Student: The target is a DUF3024 domain-containing protein: MALEFENEIEIIEVMEGYLINSRPPEEVRNQVDINYKIESQSIIIFEIRPVWDNPSEKMEYNVAKATFVKTENKWKVYWFKSDMKWHTYKPNEKVNNLKEFVKIIEEDKYNCFRG

The starting minibinder is: HKKIKKVKELLETLARIPPQFLDVFIKYMMEIIKEAEEKGLSEEEFKKKAKDLTNQFKEKAKKARKKYLNMILEVLN

Predicted starting complex, target first:
Amino acid sequence: MALEFENEIEIIEVMEGYLINSRPPEEVRNQVDINYKIESQSIIIFEIRPVWDNPSEKMEYNVAKATFVKTENKWKVYWFKSDMKWHTYKPNEKVNNLKEFVKIIEEDKYNCFRG
Amino acid sequence: HKKIKKVKELLETLARIPPQFLDVFIKYMMEIIKEAEEKGLSEEEFKKKAKDLTNQFKEKAKKARKKYLNMILEVLN
Repeated sequence: MALEFENEIEIIEVMEGYLINSRPPEEVRNQVDINYKIESQSIIIFEIRPVWDNPSEKMEYNVAKATFVKTENKWKVYWFKSDMKWHTYKPNEKVNNLKEFVKIIEEDKYNCFRG
Repeated sequence: HKKIKKVKELLETLARIPPQFLDVFIKYMMEIIKEAEEKGLSEEEFKKKAKDLTNQFKEKAKKARKKYLNMILEVLN
């Protein structure tokens, strides 16, 4: 099931605010940057880095994911581990809203979201 | 120097939001159109749904623009 119009607008508002607070300074963005994308009912935060042997190409590296659980009206939080798989974020498995999700990523208390 | 950088970042955000809002609006308008074609919505039902969505989009876009303009003013004060 797709997200509703109002929910997708709110996602954009929250995530653009996150980028304002968290994007690297402009002068280093050609080496490391961050962005987000909306896939179905999930929000994925990823890093952007140049490919080593072809710097004109960029690669996306998954960092964090929040998946909306409609029956609970909550977001399930995941992090992307070195095994290249999504894992439940045990310290806060679910959050009530995306503002709580981005706060978790910004604080990174357990060093799960450093690229 | 520091304020100039912050204003520049807020302007970049102002530039990024309208295309994303528009994409979402088009997506949901196309769903209304598809519903009208598949389920045979009356002209009045289609108009109501399409107008409601358009008005929501206009209000959300207006509020977002005002928010970032106000943030720019706050940085300058």

Tutor: Every structure and outcome here is a model's prediction, not a measurement.

Student: The first step makes two binder substitutions, Phe21→Asn and Leu53→Val. Phe21, in helix 1, rests on target Ile9, Ile12 and Glu13, and Leu53, in helix 2, on target Phe5. Does the binder bind better?

Tutor: No, it is predicted to bind far worse, with no reliable pose. Losing hydrophobic contact is a likely cause, though the two effects can't be separated. The starting design remains our reference for comparison.

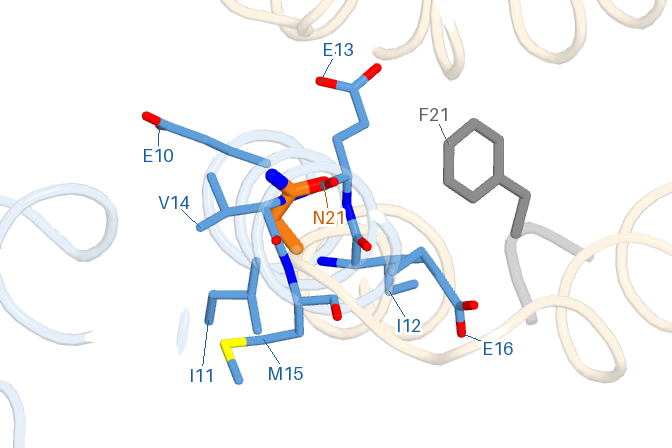
Phe21→Asn is overlaid on the earlier pose near target Ile12 and Glu13, with the old side chain gray, the new orange and target residues blue. Here and below, any dashes link polar atoms that lie close in one sampled model; some don't hold up in repeat predictions, and the text doesn't count them.

Student: Is Phe21→His alone, replacing the same ring on those isoleucines, worse than the reference?

Tutor: Yes, far worse in the prediction, again without a trustworthy pose. Histidine is aromatic but smaller and more polar, suggesting that this patch needs hydrophobic bulk.

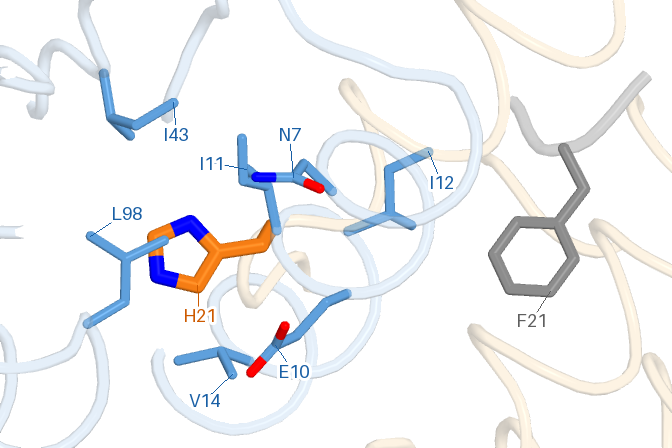
Phe21→His is overlaid on the earlier pose near target Glu10, Ile11 and Ile12.

Student: Binder Arg16, in helix 1, forms a salt bridge with target Glu16 but lies near the positive target Arg23. Does binding rise after Arg16→Ala?

Tutor: No, predicted binding stays flat, so Arg16 stays. Alanine only grazes target Glu16, and binder Lys8 and Glu9 lose their bridges to target Glu26 and Arg29. Relief of charge repulsion may offset the lost attraction.

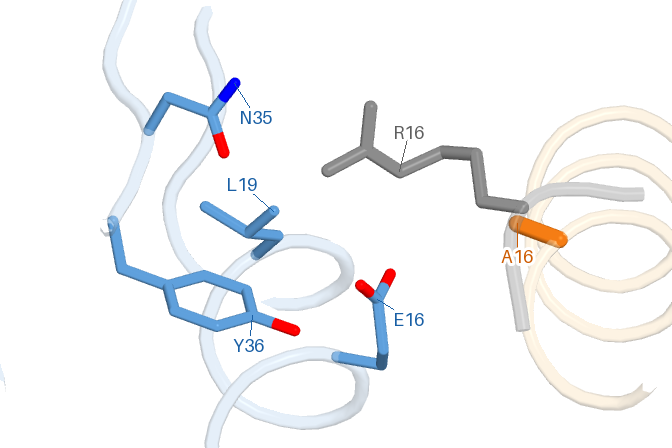
Arg16→Ala appears beside target Glu16, Leu19 and Tyr36.

Student: Binder Gln20 touches target Ile12 and hydrogen-bonds to target Glu16 and Tyr36. Is complex formation favoured or disfavoured by Gln20→Val with the neighbouring Phe21→Val?

Tutor: Disfavoured, according to the model, which can't place the binder confidently. Valine is hydrophobic but probably too short to replace the ring, and it can't make glutamine's side-chain hydrogen bonds.

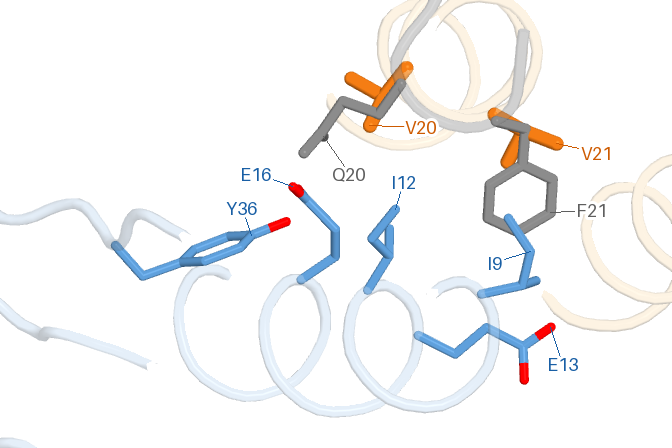
Gln20→Val and Phe21→Val appear with target Ile9, Ile12, Glu16 and Tyr36.

Student: Binder Ile17 lies against target Ile12 and Glu16, and binder Gln56, in helix 2, against target Phe5. Is binding better with Ile17→Asn and Gln56→Val?

Tutor: No, it is predicted to be worse, and the pose is uncertain. A polar amide may suit target Ile12 poorly, but either substitution could be responsible.

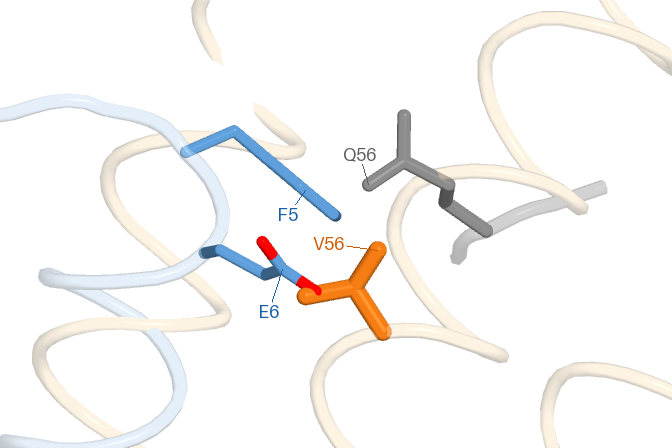
Gln56→Val is overlaid on the earlier pose beside target Phe5 and Glu6.

Student: Is Gln56→Arg alone, at that same contact with target Phe5, worse than the reference?

Tutor: No, it's predicted to be better, and becomes the reference. Arg56 forms a salt bridge with target Glu6. Its long, positive side chain seems to suit the acidic rim of the hydrophobic patch.

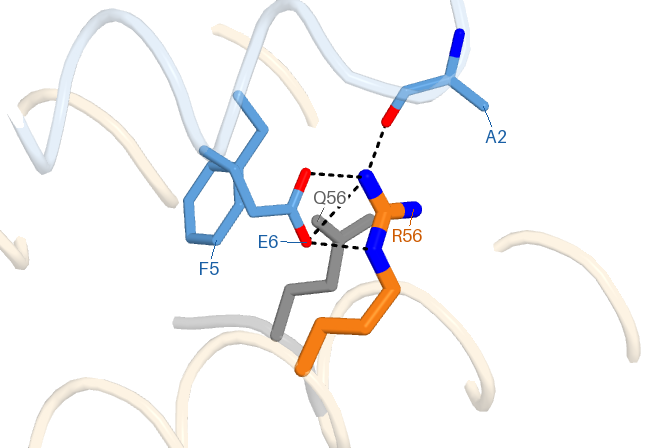
Gln56→Arg appears with target Phe5 and Glu6.

Student: Binder Lys8, in helix 1, pairs with target Glu26, as Arg56 does with target Glu6. Does binding rise after Lys8→Ser and Arg56→Gln?

Tutor: No, computed binding falls sharply, leaving no dependable pose. Removing two positive charges plausibly reduces attraction to this acidic surface. Undoing the previous gain probably explains part of the drop.

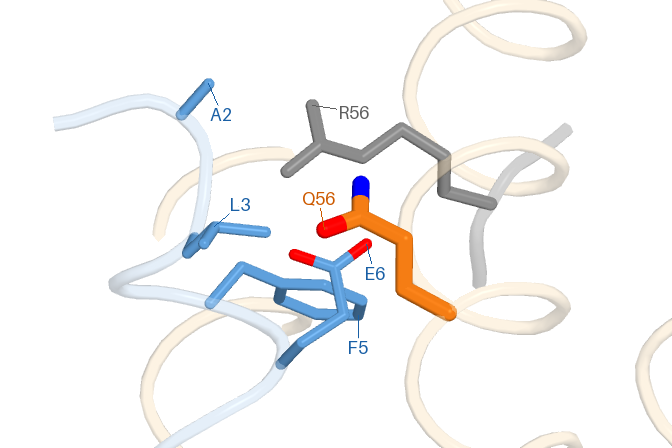
Arg56→Gln is overlaid on the earlier pose near target Phe5 and Glu6.

Student: Binder Gln20 hydrogen-bonds to target Glu16 and Tyr36, while binder Phe57, in helix 2, touches target Phe5. Do Gln20→Asn and Phe57→Leu favour or disfavour the complex?

Tutor: They disfavour it in the model. Leu57 still touches target Phe5 and Asn20 still touches target Ile12, but the hydrogen bonds vanish. The shorter amide may not reach, and losing the ring at 57 may also matter.

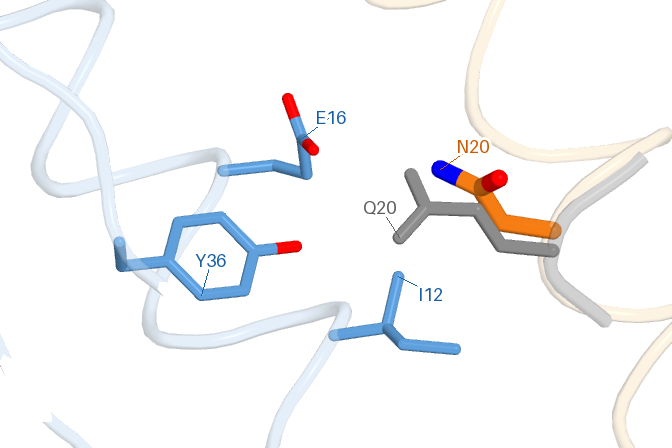
Gln20→Asn appears with target Ile12, Glu16 and Tyr36.

Student: Binder Thr13, in helix 1, sits on target Ile20, and binder Leu53 on target Phe5. Is binding better with Thr13→Arg and Leu53→Thr?

Tutor: No, the prediction is worse. Arg13 meets target Gly17 and Ile20 and hydrogen-bonds to target Asn21, but Thr53 has no consistent contact. Binder Lys5 and Glu9 lose their salt bridges, and binder Tyr68 leaves target Ile20. These losses apparently outweigh the additions.

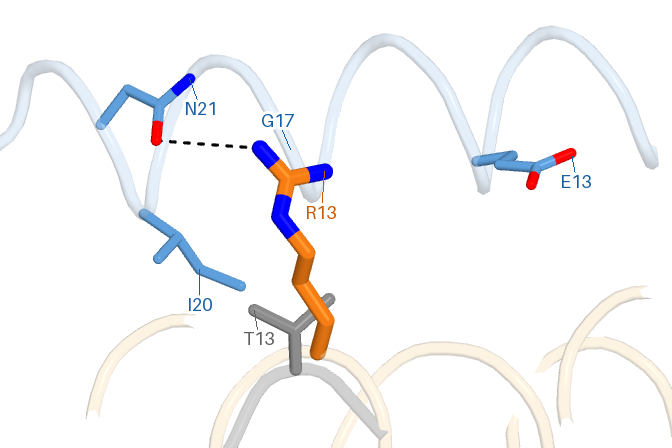
Thr13→Arg appears near target Gly17, Ile20 and Asn21, with the old binder overlaid on the new pose.

Student: Binder Tyr28, in helix 1, lies against target Glu4, Phe5 and Glu8, hydrogen-bonding to that last glutamate. Is Tyr28→Phe worse than the reference?

Tutor: No, they're predicted to be comparable, so the reference stands. Phe28 keeps the packing without the hydrogen bond, and binder Ile17 gains contact with target Ile12. The ring seems to matter more than its hydroxyl.

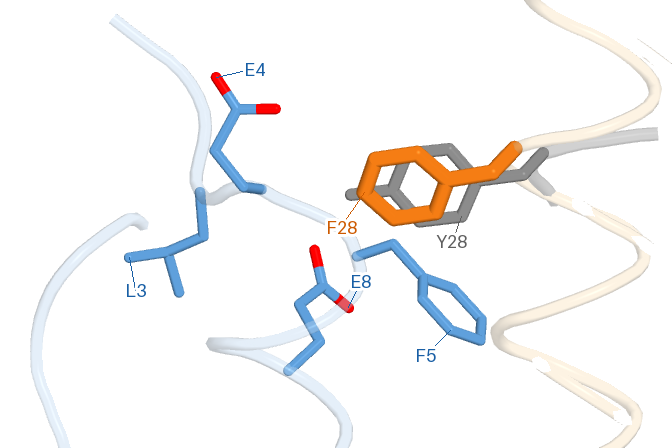
Tyr28→Phe appears with target Glu4, Phe5 and Glu8.

Student: Binder Tyr28 and Leu53 both touch target Phe5. Does binding rise after Tyr28→Thr with Leu53→Tyr?

Tutor: No, predicted binding falls steeply, and no convincing pose emerges. Threonine may leave a gap where the ring was, while tyrosine may crowd position 53; neither effect is isolated.

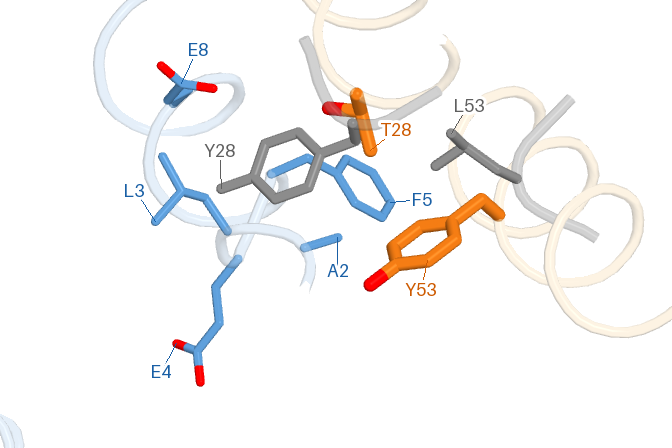
Tyr28→Thr and Leu53→Tyr appear with target Glu4, Phe5 and Glu8.

Student: Binder Pro19, in helix 1, has no stable target contact, while Gln20 meets target Ile12, Glu16 and Tyr36. Is the complex favoured or disfavoured by Pro19→Asp with Gln20→Leu?

Tutor: Favoured, the model predicts, and both enter the reference. Asp19 stays off the target, while Leu20 trades the hydrogen bonds for packing against target Ile12 and Glu16. Binder Lys6 reaches target Ile20, and binder Tyr68 hydrogen-bonds to target Gly17's backbone. Hydrophobic packing may help, as may removing proline from a helix.

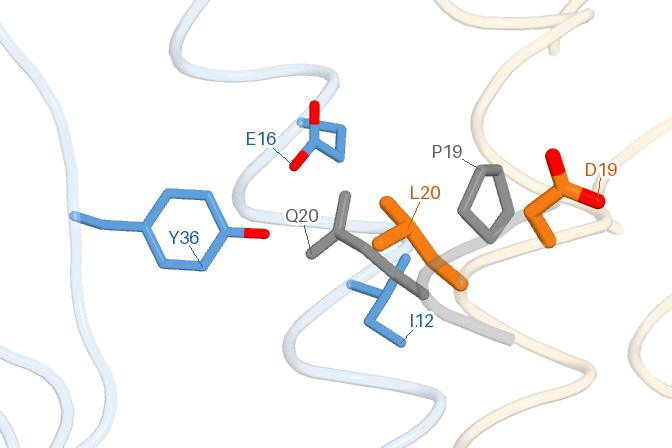
Pro19→Asp and Gln20→Leu appear with target Ile12, Glu16 and Tyr36.

Student: Binder Pro18 also lacks a stable target contact. Tyr28 now hydrogen-bonds to target Glu8 and the backbone of target Leu3, Glu4 and Phe5. Is binding better with Pro18→Gln and Tyr28→Phe?

Tutor: Yes, it is predicted to be better, and this becomes the reference. Gln18 makes no lasting contact, and Phe28 keeps only the packing. Binder Arg16 and Ile17 gain packing, while binder Lys6, Leu10 and Leu20 lose some, so contacts don't clearly explain the gain. Since Tyr28→Phe alone was neutral earlier, replacing proline may help the backbone.

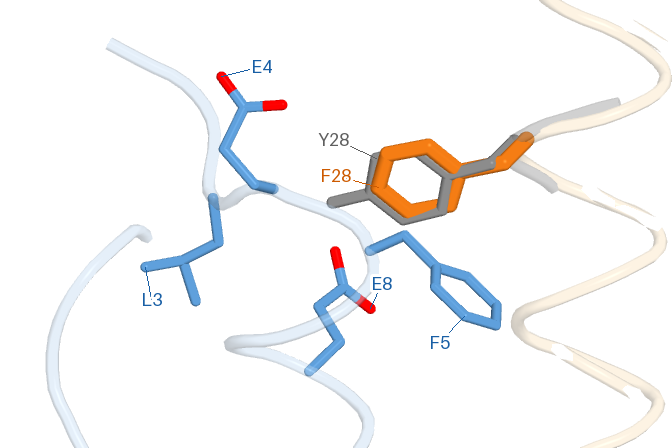
Tyr28→Phe is drawn beside target Leu3, Glu4, Phe5 and Glu8.

Student: Binder Asp19 remains off the target, and Phe28 rests on target Glu4, Phe5 and Glu8. Is Asp19→Asn with Phe28→Tyr worse than the reference?

Tutor: No, the predictions are comparable, and neither is kept. Tyr28 regains hydrogen bonds to target Glu8 and the target Leu3 backbone, which may merely repay the cost of taking its hydroxyl out of water.

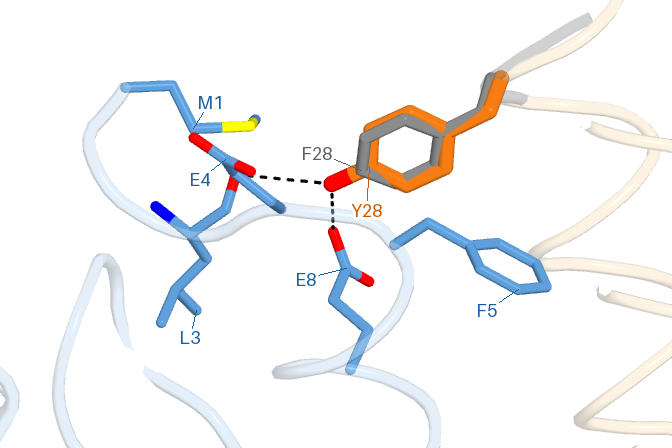
Phe28→Tyr appears with target Leu3, Glu4, Phe5 and Glu8.

Student: Binder Leu20 touches target Ile12, and Phe28 still lies on target Glu4, Phe5 and Glu8. Does binding rise after Leu20→Asn and Phe28→Leu?

Tutor: No, modelled binding falls a long way. Asn20 still meets target Ile12, but Leu28 loses target Glu8 and binder Val24 loses target Ile9, although binder Phe57 and Lys60 gain contact with target Phe5. Poorer hydrophobic coverage at either substituted site could explain it.

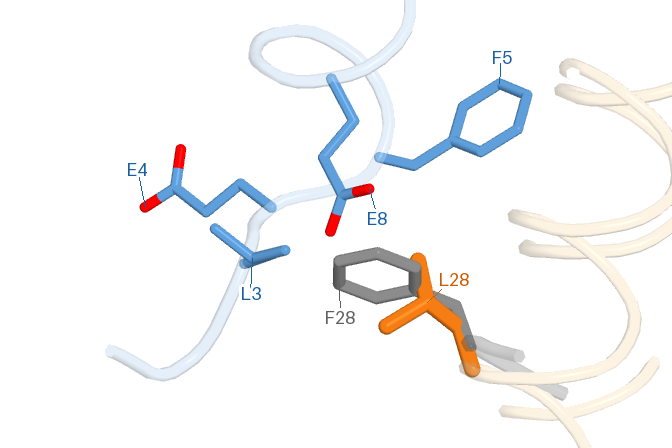
Phe28→Leu appears with target Glu4, Phe5 and Glu8.

Student: Binder Thr13 touches target Ile20, and binder Arg16 both packs and pairs with target Glu16. Do Thr13→Trp and Arg16→Lys favour or disfavour the complex?

Tutor: They are predicted to disfavour it. Lys16 keeps both interactions, Trp13 spreads over target Glu16, Gly17 and Ile20, and binder Leu20 and Phe57 gain packing. The contacts don't explain the decline.

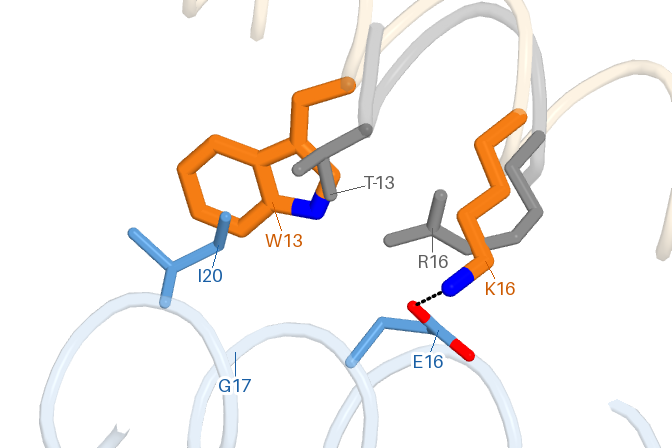
Thr13→Trp and Arg16→Lys appear with target Glu16, Gly17 and Ile20.

Student: Binder Ile17 covers target Ile12 and Glu16, and Phe21 covers target Ile9, Ile12 and Glu13. Is binding better with Ile17→Lys and Phe21→Tyr?

Tutor: No, it is expected to be far worse. Lys17 touches target Glu16 but loses Ile12, while Tyr21 keeps both isoleucines and hydrogen-bonds to target Glu13. Binder Leu20 gains contact, but binder Lys5 and Tyr68 lose some. Adding polar groups to this hydrophobic patch is probably costly.

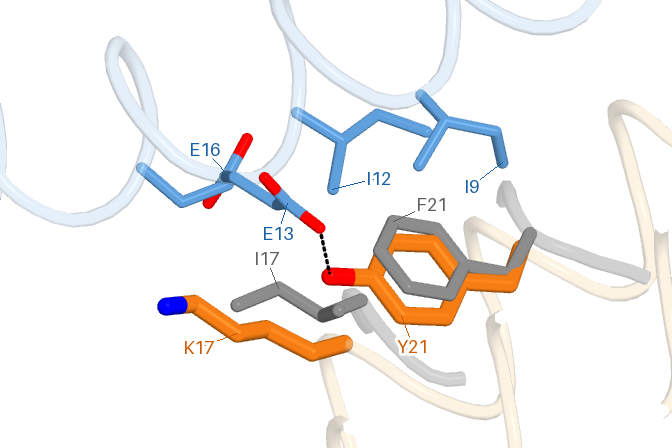
Ile17→Lys and Phe21→Tyr appear with target Ile9, Ile12, Glu13 and Glu16.

Student: Which design is best overall?

Tutor: The one carrying Pro18→Gln, Pro19→Asp, Gln20→Leu, Tyr28→Phe and Gln56→Arg. It has a confidently modelled interface and is predicted to bind far better than the start: HKKIKKVKELLETLARIQDLFLDVFIKFMMEIIKEAEEKGLSEEEFKKKAKDLTNRFKEKAKKARKKYLNMILEVLN

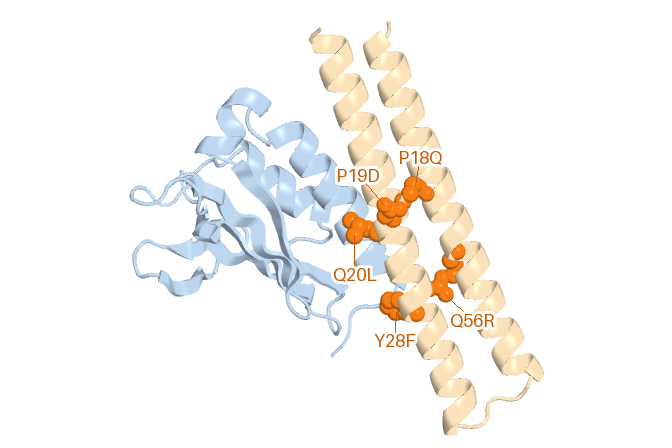
The final complex shows the target in pale blue and the binder in pale orange, with side chains that differ from the start as orange spheres.

Student: What does this target want from a binder?

Tutor: The predictions favour a hydrophobic face against target Phe5, Ile9 and Ile12, formed by binder Ile17, Leu20, Phe21, Val24, Phe28 and Leu53. Phenylalanine is preferred at 21, while either phenylalanine or tyrosine serves at 28.

Around that face, they favour complementary charges, most clearly binder Arg56 against target Glu6. Binder Lys5, Glu9, Arg16 and Lys27 pair with target Glu27, Arg29, Glu16 and Glu8 respectively, though alanine is tolerated at 16. Replacing the binder's prolines at 18 and 19 may also help.

They argue against histidine at 21 and, with less certainty because the substitutions come in pairs, against polar residues at 17 or 53, asparagine at 20, smaller residues at 21 or 28, and bulky ones at 13. Extra hydrogen bonds or contacts alone don't ensure better predicted binding.